# Reading a nanobody interface with a TetR-family regulator

The target is a TetR-family transcriptional regulator from Actinomycetota.

Target sequence: MATSPTDRPLGPTRLPPPADPPTGAAVTSERLLQAAHELLHERGGGAVSVSDLCTRAGANVAMVKYCFGSKDGLYDALVERVVGSFQADLAQLDELALPPRATMERHVGGIARNFLRFPYLSSLLNERLRRADPETVARLSEAFALPTRAWHARLLESGAAAGAFRQVDPTFFFFSVIGICEFLFSARSWLEQTFDERLSGDLVERFVAHTTRMVLDGIGPERPDVLGSR

Starting nanobody: QLQLVESGGGLVQAGGSMRLSCAASGSISGYPMGWHRQAPGKQRELVAAIHDEDTYYDDSVKGRFTISRDNTKNTVYLQMNSLKVEDTAVYYCARVEYKFSRPIYYWGQGTQVTVSS

A model of the two together, with the target as the first chain:
Amino acid sequence: MATSPTDRPLGPTRLPPPADPPTGAAVTSERLLQAAHELLHERGGGAVSVSDLCTRAGANVAMVKYCFGSKDGLYDALVERVVGSFQADLAQLDELALPPRATMERHVGGIARNFLRFPYLSSLLNERLRRADPETVARLSEAFALPTRAWHARLLESGAAAGAFRQVDPTFFFFSVIGICEFLFSARSWLEQTFDERLSGDLVERFVAHTTRMVLDGIGPERPDVLGSR
Amino acid sequence: QLQLVESGGGLVQAGGSMRLSCAASGSISGYPMGWHRQAPGKQRELVAAIHDEDTYYDDSVKGRFTISRDNTKNTVYLQMNSLKVEDTAVYYCARVEYKFSRPIYYWGQGTQVTVSS
Repeated sequence: MATSPTDRPLGPTRLPPPADPPTGAAVTSERLLQAAHELLHERGGGAVSVSDLCTRAGANVAMVKYCFGSKDGLYDALVERVVGSFQADLAQLDELALPPRATMERHVGGIARNFLRFPYLSSLLNERLRRADPETVARLSEAFALPTRAWHARLLESGAAAGAFRQVDPTFFFFSVIGICEFLFSARSWLEQTFDERLSGDLVERFVAHTTRMVLDGIGPERPDVLGSR
Repeated sequence: QLQLVESGGGLVQAGGSMRLSCAASGSISGYPMGWHRQAPGKQRELVAAIHDEDTYYDDSVKGRFTISRDNTKNTVYLQMNSLKVEDTAVYYCARVEYKFSRPIYYWGQGTQVTVSS
């Protein structure tokens, strides 16, 4: 029996461009970043050797050491590039000037779709944060956590003022919305092997709809006080 | 503060050879070192790199250029053979340090290499 088109695995996308124009060494390093993105995507976040990176990029170990210092440095640069592109997405969403509820709806969907585009992201990010090295944490905080939480705080405040949202702690919201959107992708083997669902465009859209409703219902206006509840 | 001074550039005919030197005011031992070049209107590109005994060469220069270092003189060399007009550029020496996986480049002032047909 032939498989339907909706059963196909999602393929890799191109790595988002750098925020700043590349200079000499940055131009040279782009091949290594693209190779890491492709290999990590193809292997679902599985292990990638320096040898495989070099073969894909047409480079050698000296190039990895010169451009990034180490494989860990290469992965840090990759994560920073990927999460940096999320900031551009937020800026584009602001330009649409939508009401707070519609803005949040698109944002939640965007988070979930980004974890689909970059299935290796949560694994690499969590690995680095688990080590809790202060400078790595600061680097990732500046590239992602701080500007994203600040963006959430502005949207939550705007939505509360407009009566669209209840008062919500932006720190707890940051962790909640990312966690609820991310876990399906980081636990893909349960989805596919235990629950017999395939990661497909249709499944992702059903997940986005489900998750978006949970988030919007959770932050919506407080229910009127009901007699007998104390 | 580290200073890097390139020398050895100039005019050479196609097919000729030239050796560039990069003298450092401090130690280069244990640091990645590289030669970059920038042609008019183009971005600076890595030409060759060396860290310990590991070397890298851009495909456009592989087999023609050789990077080497003398740690006792704190000097890095680029031997350029079989030069082509396309090799015409300002050549920059660099020492790289990594601050928390981010490269910090210390650049020389550059030396002009002009290859005439």

The site is mostly helical. It comprises target N60 to G69, the region around target A25 and T28, and a patch containing target E80, E135 and R139.

Numbering runs sequentially along each chain, without an antibody scheme, and residues belong to the binder unless marked as the target's. Each design modifies the incumbent, the best design so far. All structures and outcomes here are a model's predictions, plausible but untested by experiment.

## A94W and P103I

Q: What happens when CDR3 takes A94W and P103I?

A: The design is inferior to the start by the score. A94 and P103 only graze target Y66 and C67, respectively. Tryptophan may be too bulky here, but the variant's placement is too uncertain to tell.

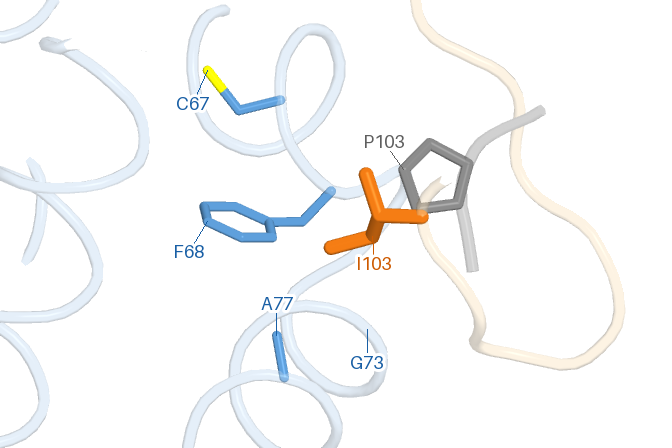
P103I near target C67, F68, G73 and A77, with the old side chain gray, the new one orange and target residues blue. Throughout, dashed lines are the polar contacts of just the one model drawn; some don't hold up in repeat predictions, and the text doesn't count them.

## Y56S and F100I

Q: How do Y56S in CDR2 and F100I in CDR3 fare?

A: The pair is superior by the score and becomes the incumbent. Serine keeps the tyrosine's contacts with target N60 and M63 but gives up target A62. Isoleucine, like phenylalanine, rests against target E135 and keeps a backbone hydrogen bond to target R139.

Elsewhere, D59 gains a salt bridge to target R31, while D54 and R102 lose theirs to target K65 and E80. Smaller side chains may let the loops settle differently, though neither substitution can be credited alone.

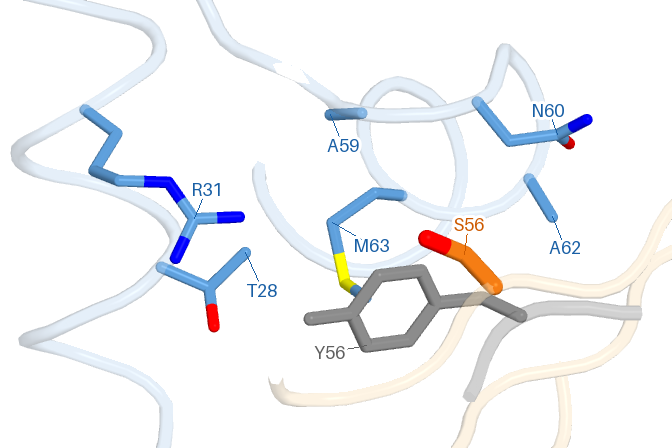
Y56S beside target N60, A62 and M63.

## S56Y and S101G

Q: What if S56Y returns tyrosine to CDR2, alongside S101G in CDR3?

A: By the score, this design is inferior. Y56 adds target A59 to the serine's contacts, and G101 makes a backbone hydrogen bond to target R139, which S101 only brushes. D54 regains its salt bridge to target K65, but D59 loses its own to target R31, suggesting that CDR2 sits differently.

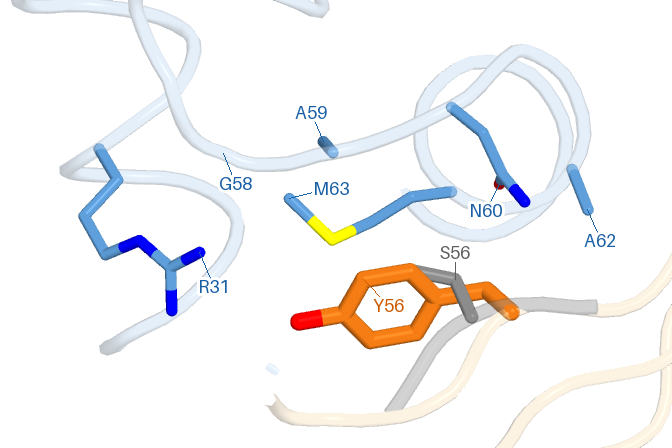
S56Y with target A59, N60 and M63.

## H51Q and V96Y

Q: What follows from H51Q in CDR2 and V96Y in CDR3?

A: The result is far inferior by the score. In the incumbent, H51 lies against target A62 and K65, and V96 against target Y66. The variant cannot be placed reliably. A large ring replacing valine might crowd target Y66, though losing the histidine could also matter.

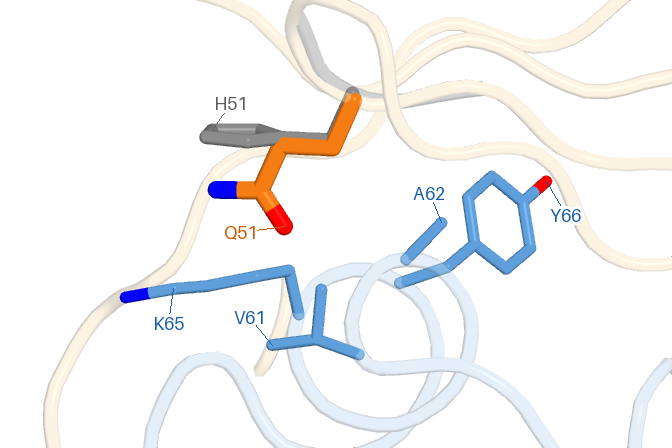
H51Q, overlaid on the earlier pose, near target A62, K65 and Y66.

## P32F and D54T

Q: How does the binder respond to P32F in CDR1 and D54T in CDR2?

A: It is inferior by the score. Phenylalanine meets target K65 and Y66 just as proline does, so its bulk reaches no new partner. Threonine makes no lasting contact, whereas D54 touches target V61 and A62. H51 also loses target K65, so a looser fit of CDR2 may be responsible.

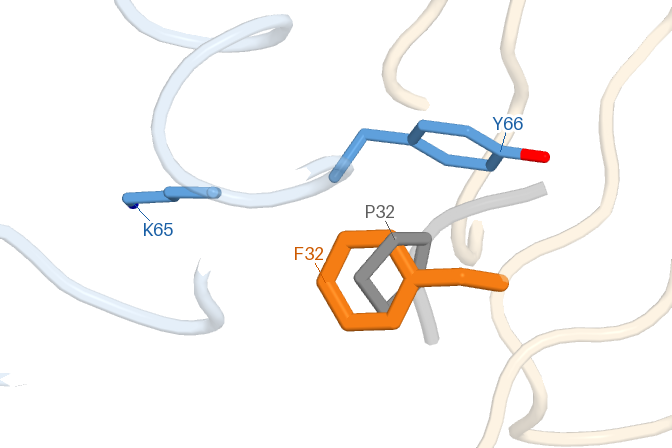
P32F beside target K65 and Y66.

## S56Y and Y98N

Q: What comes of pairing S56Y with Y98N in CDR3?

A: This pairing is far inferior by the score, and its binding geometry is uncertain. The incumbent's Y98 hydrogen-bonds to the backbone of target Y66, C67 and F68 and lies along target Y66, F68 and G69. Asparagine may be too short to do both, and tyrosine again adds bulk where S56 meets target N60 and M63.

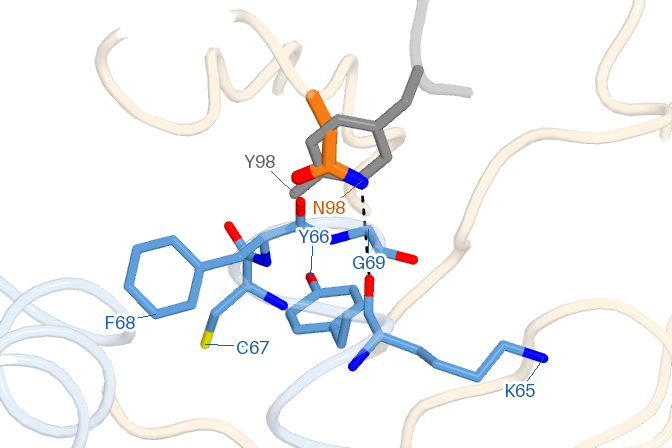
Y98N along target K65 to G69.

## T55S and D58E

Q: What do the conservative CDR2 substitutions T55S and D58E do?

A: They give a design that is superior by the score, and both carry forward. Position 55 only skims target N60 and A62, before and after. D58 hardly reaches target T28, whereas E58 hydrogen-bonds to it. Glutamate's extra methylene plausibly supplies the reach, although T55S may also contribute.

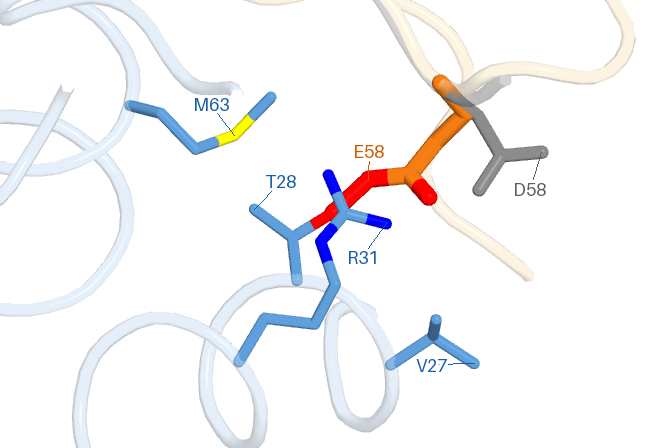
D58E near target V27, T28 and R31.

## S56Y and I100F

Q: On this background, what happens when S56Y and I100F restore the starting aromatics?

A: The design is inferior by the score. Y56 touches target T28 and M63 but lacks the hydrogen bond that S56 now makes to the backbone of target N60. F100 keeps target E135 and R139, trading target T136 for target D133. This agrees with the earlier comparison of these two pairs.

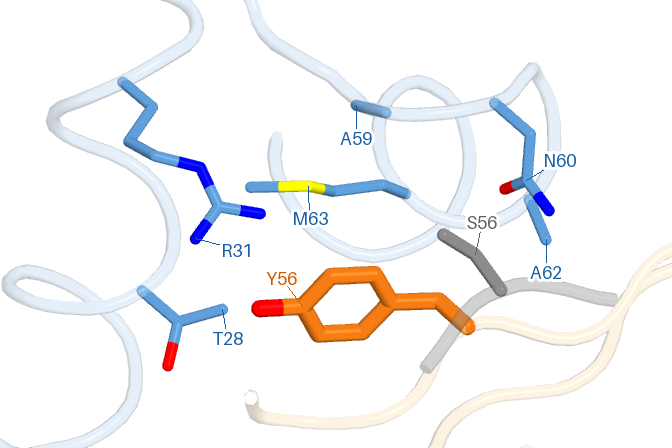
S56Y among target T28, N60 and M63.

## D54T and R102N

Q: What if D54T in CDR2 and R102N in CDR3 each remove a charge?

A: By the score, the variant is far inferior, and the model finds no dependable placement for it. In the incumbent, D54 contacts target V61 and R102 lies against target R139. Neither forms a salt bridge there, so lost charge pairing does not readily explain the result.

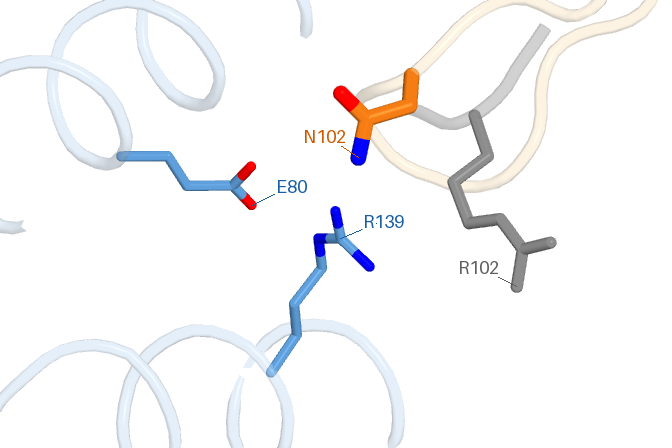
R102N with target E80 and R139.

## A49V and S56I

Q: How do the branched side chains of A49V and S56I suit CDR2?

A: They make the design far inferior by the score. A49 sits against target Y66, while S56 touches target M63 and hydrogen-bonds to the backbone of target N60. The new contacts are uncertain, but both replacements need more room, and isoleucine has no hydroxyl to offer.

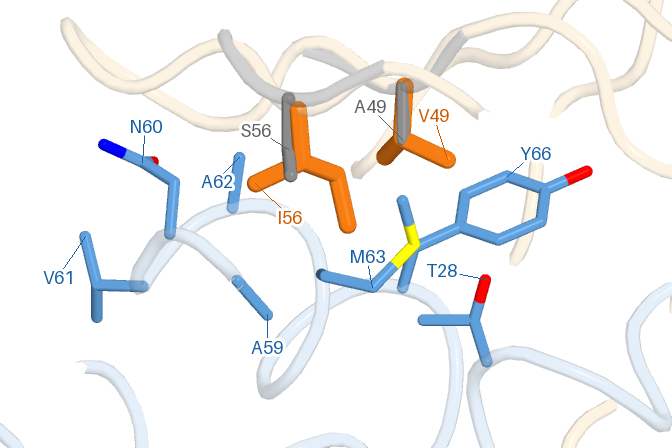
S56I and A49V, overlaid on the earlier pose, near target N60, M63 and Y66.

## Y98R and I100F

Q: What is the effect of Y98R and I100F together in CDR3?

A: The combination is far inferior by the score, and the binder shifts on the target. R98 hydrogen-bonds to the backbone of target K65 and Y66 and touches target F68, but loses the tyrosine's packing against target C67 and G69. F100 leaves target E135 for a patch including target D76, E80 and L140. A flexible arginine may hold this loop less well than a ring.

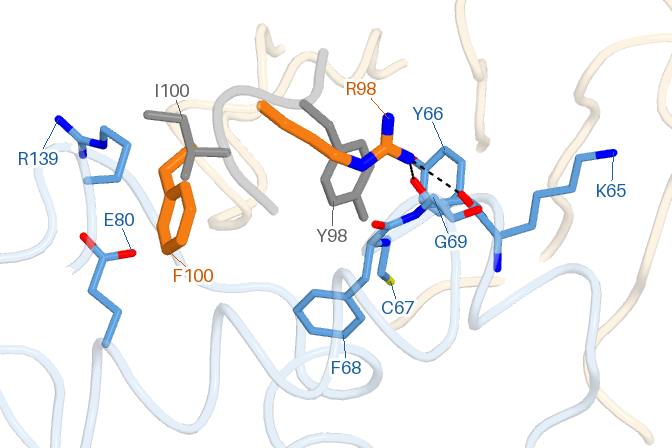
Y98R and I100F near target K65 to G69, E80 and R139, with the earlier binder overlaid on the new pose.

## V96I and S101G

Q: Where do V96I and S101G, both in CDR3, leave the design?

A: It is far inferior by the score, with no trustworthy arrangement to inspect. Isoleucine enlarges the side chain facing target Y66, and glycine removes the hydroxyl with which S101 now hydrogen-bonds to target D76. Crowding, the missing bond or a floppier loop could each contribute.

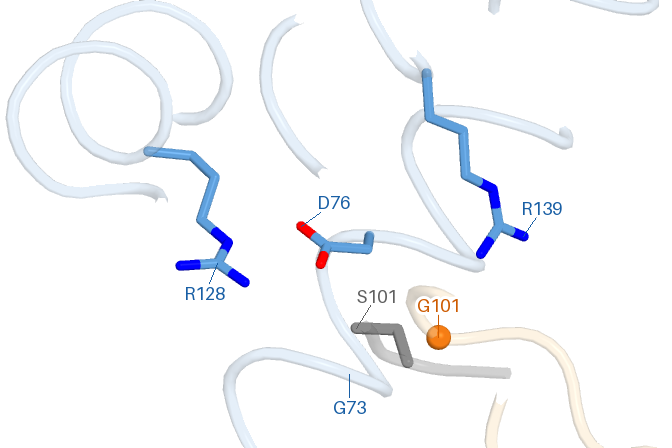
S101G near target G73, D76 and R139.

## P32I and A49K

Q: What about P32I in CDR1 with A49K in CDR2?

A: The score marks this design as far inferior. P32 contacts target K65 and Y66, and A49 also meets target Y66. The variant's position is unresolved, but a long, charged lysine probably fits poorly where a methyl group meets that ring. Replacing proline may also loosen CDR1.

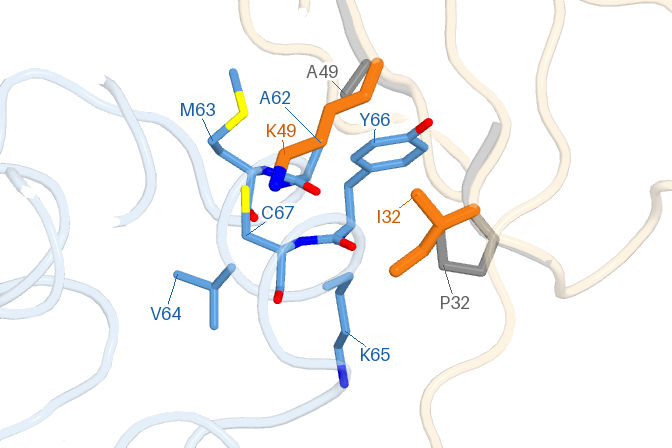
P32I and A49K, overlaid on the earlier pose, beside target A62 to C67.

## S56G and Y98H

Q: How do S56G in CDR2 and Y98H in CDR3 compare with the incumbent?

A: This design is superior by the score and takes its place. Histidine keeps a ring against target C67, F68 and G69, while the hydrogen bonds move from the backbone of target Y66, C67 and F68 to that of target K65, Y66 and G69.

Glycine gives up the serine's bond to target N60 and makes little contact, but S55 gains a backbone hydrogen bond to that residue, and S101 gains one to target R139. The smaller residues may help both loops settle, though their effects cannot be separated.

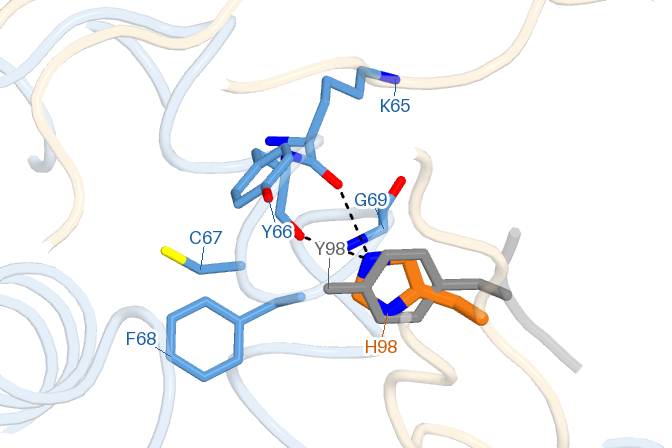
Y98H along target K65 to G69.

## M33T and I100L

Q: What results from M33T in CDR1 and I100L in CDR3?

A: The design is about level by the score, so the incumbent stays. Either residue at 33 only brushes target Y66. Leucine preserves the isoleucine's contact with target E135 and its backbone hydrogen bond to target R139, suggesting that either isomer serves.

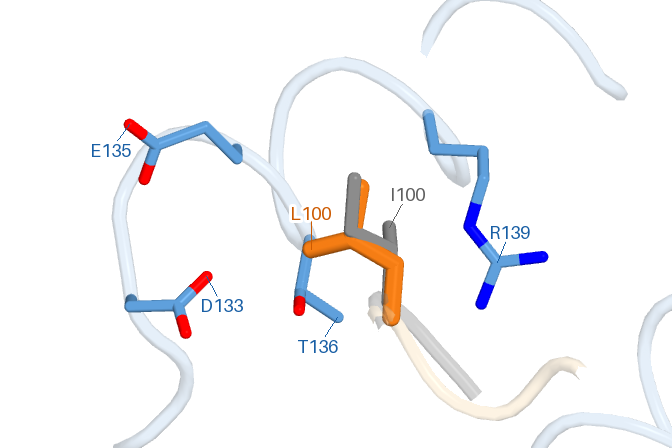
I100L near target E135, T136 and R139.

## A49M and E58F

Q: What happens when CDR2 takes the hydrophobic substitutions A49M and E58F?

A: The outcome is far inferior by the score. Methionine adds target A62 and M63 to the alanine's contact with target Y66. F58 leans on target R31, giving up the glutamate's hydrogen bond to target T28. P32, D54 and S55 also lose contacts, so the added bulk may disturb the surrounding fit.

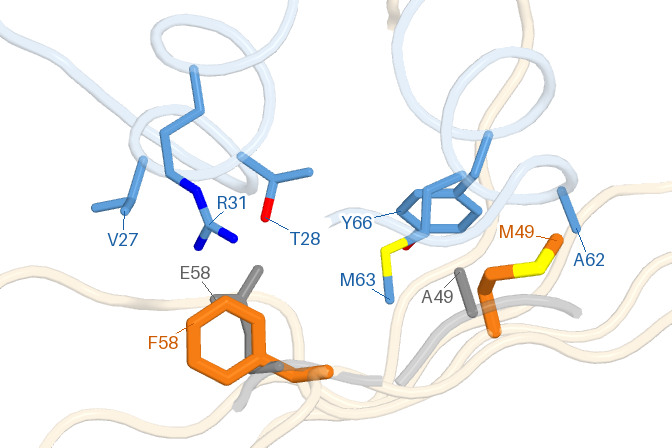
E58F and A49M with target T28, R31, M63 and Y66.

## The design with T55S, Y56G, D58E, Y98H and F100I

The best of the series is the incumbent established by S56G and Y98H. By the score it is far superior to the start, and its predicted interface is moderately confident.

Final sequence: QLQLVESGGGLVQAGGSMRLSCAASGSISGYPMGWHRQAPGKQRELVAAIHDEDSGYEDSVKGRFTISRDNTKNTVYLQMNSLKVEDTAVYYCARVEHKISRPIYYWGQGTQVTVSS

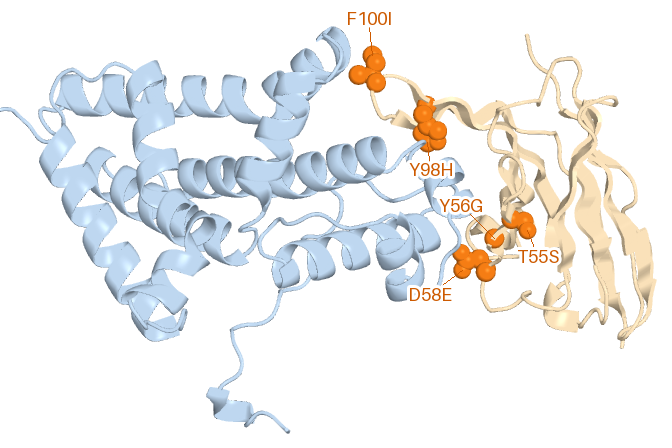
The whole final complex, with the target pale blue, the binder pale orange and side chains that differ from the start as orange spheres.

## What this target wants

The predictions favor a close fit around target Y66, supplied by P32, A49, V96, Y105 and the framework residues H36 and L46, with H36 adding a hydrogen bond. Every design that enlarges position 32, 49 or 96 is inferior. Because substitutions come in pairs, however, all preferences at single positions are inferences.

In CDR3, the favored residue at 98 is a hydrogen-bonding ring, histidine or tyrosine, that can follow the backbone of target K65 to G69. Isoleucine or leucine suits position 100, beside target E135, with S101 and R102 retained near target R139.

In CDR2, the predictions favor serine at 55 and glycine or serine at 56, beside target N60, and a glutamate at 58 that reaches target T28. H51 and D54 remain against the helix bearing target V61, A62 and K65.

They disfavor bulk at 56, losing the ring at 98 and crowding target Y66, even when a larger side chain touches more of the target.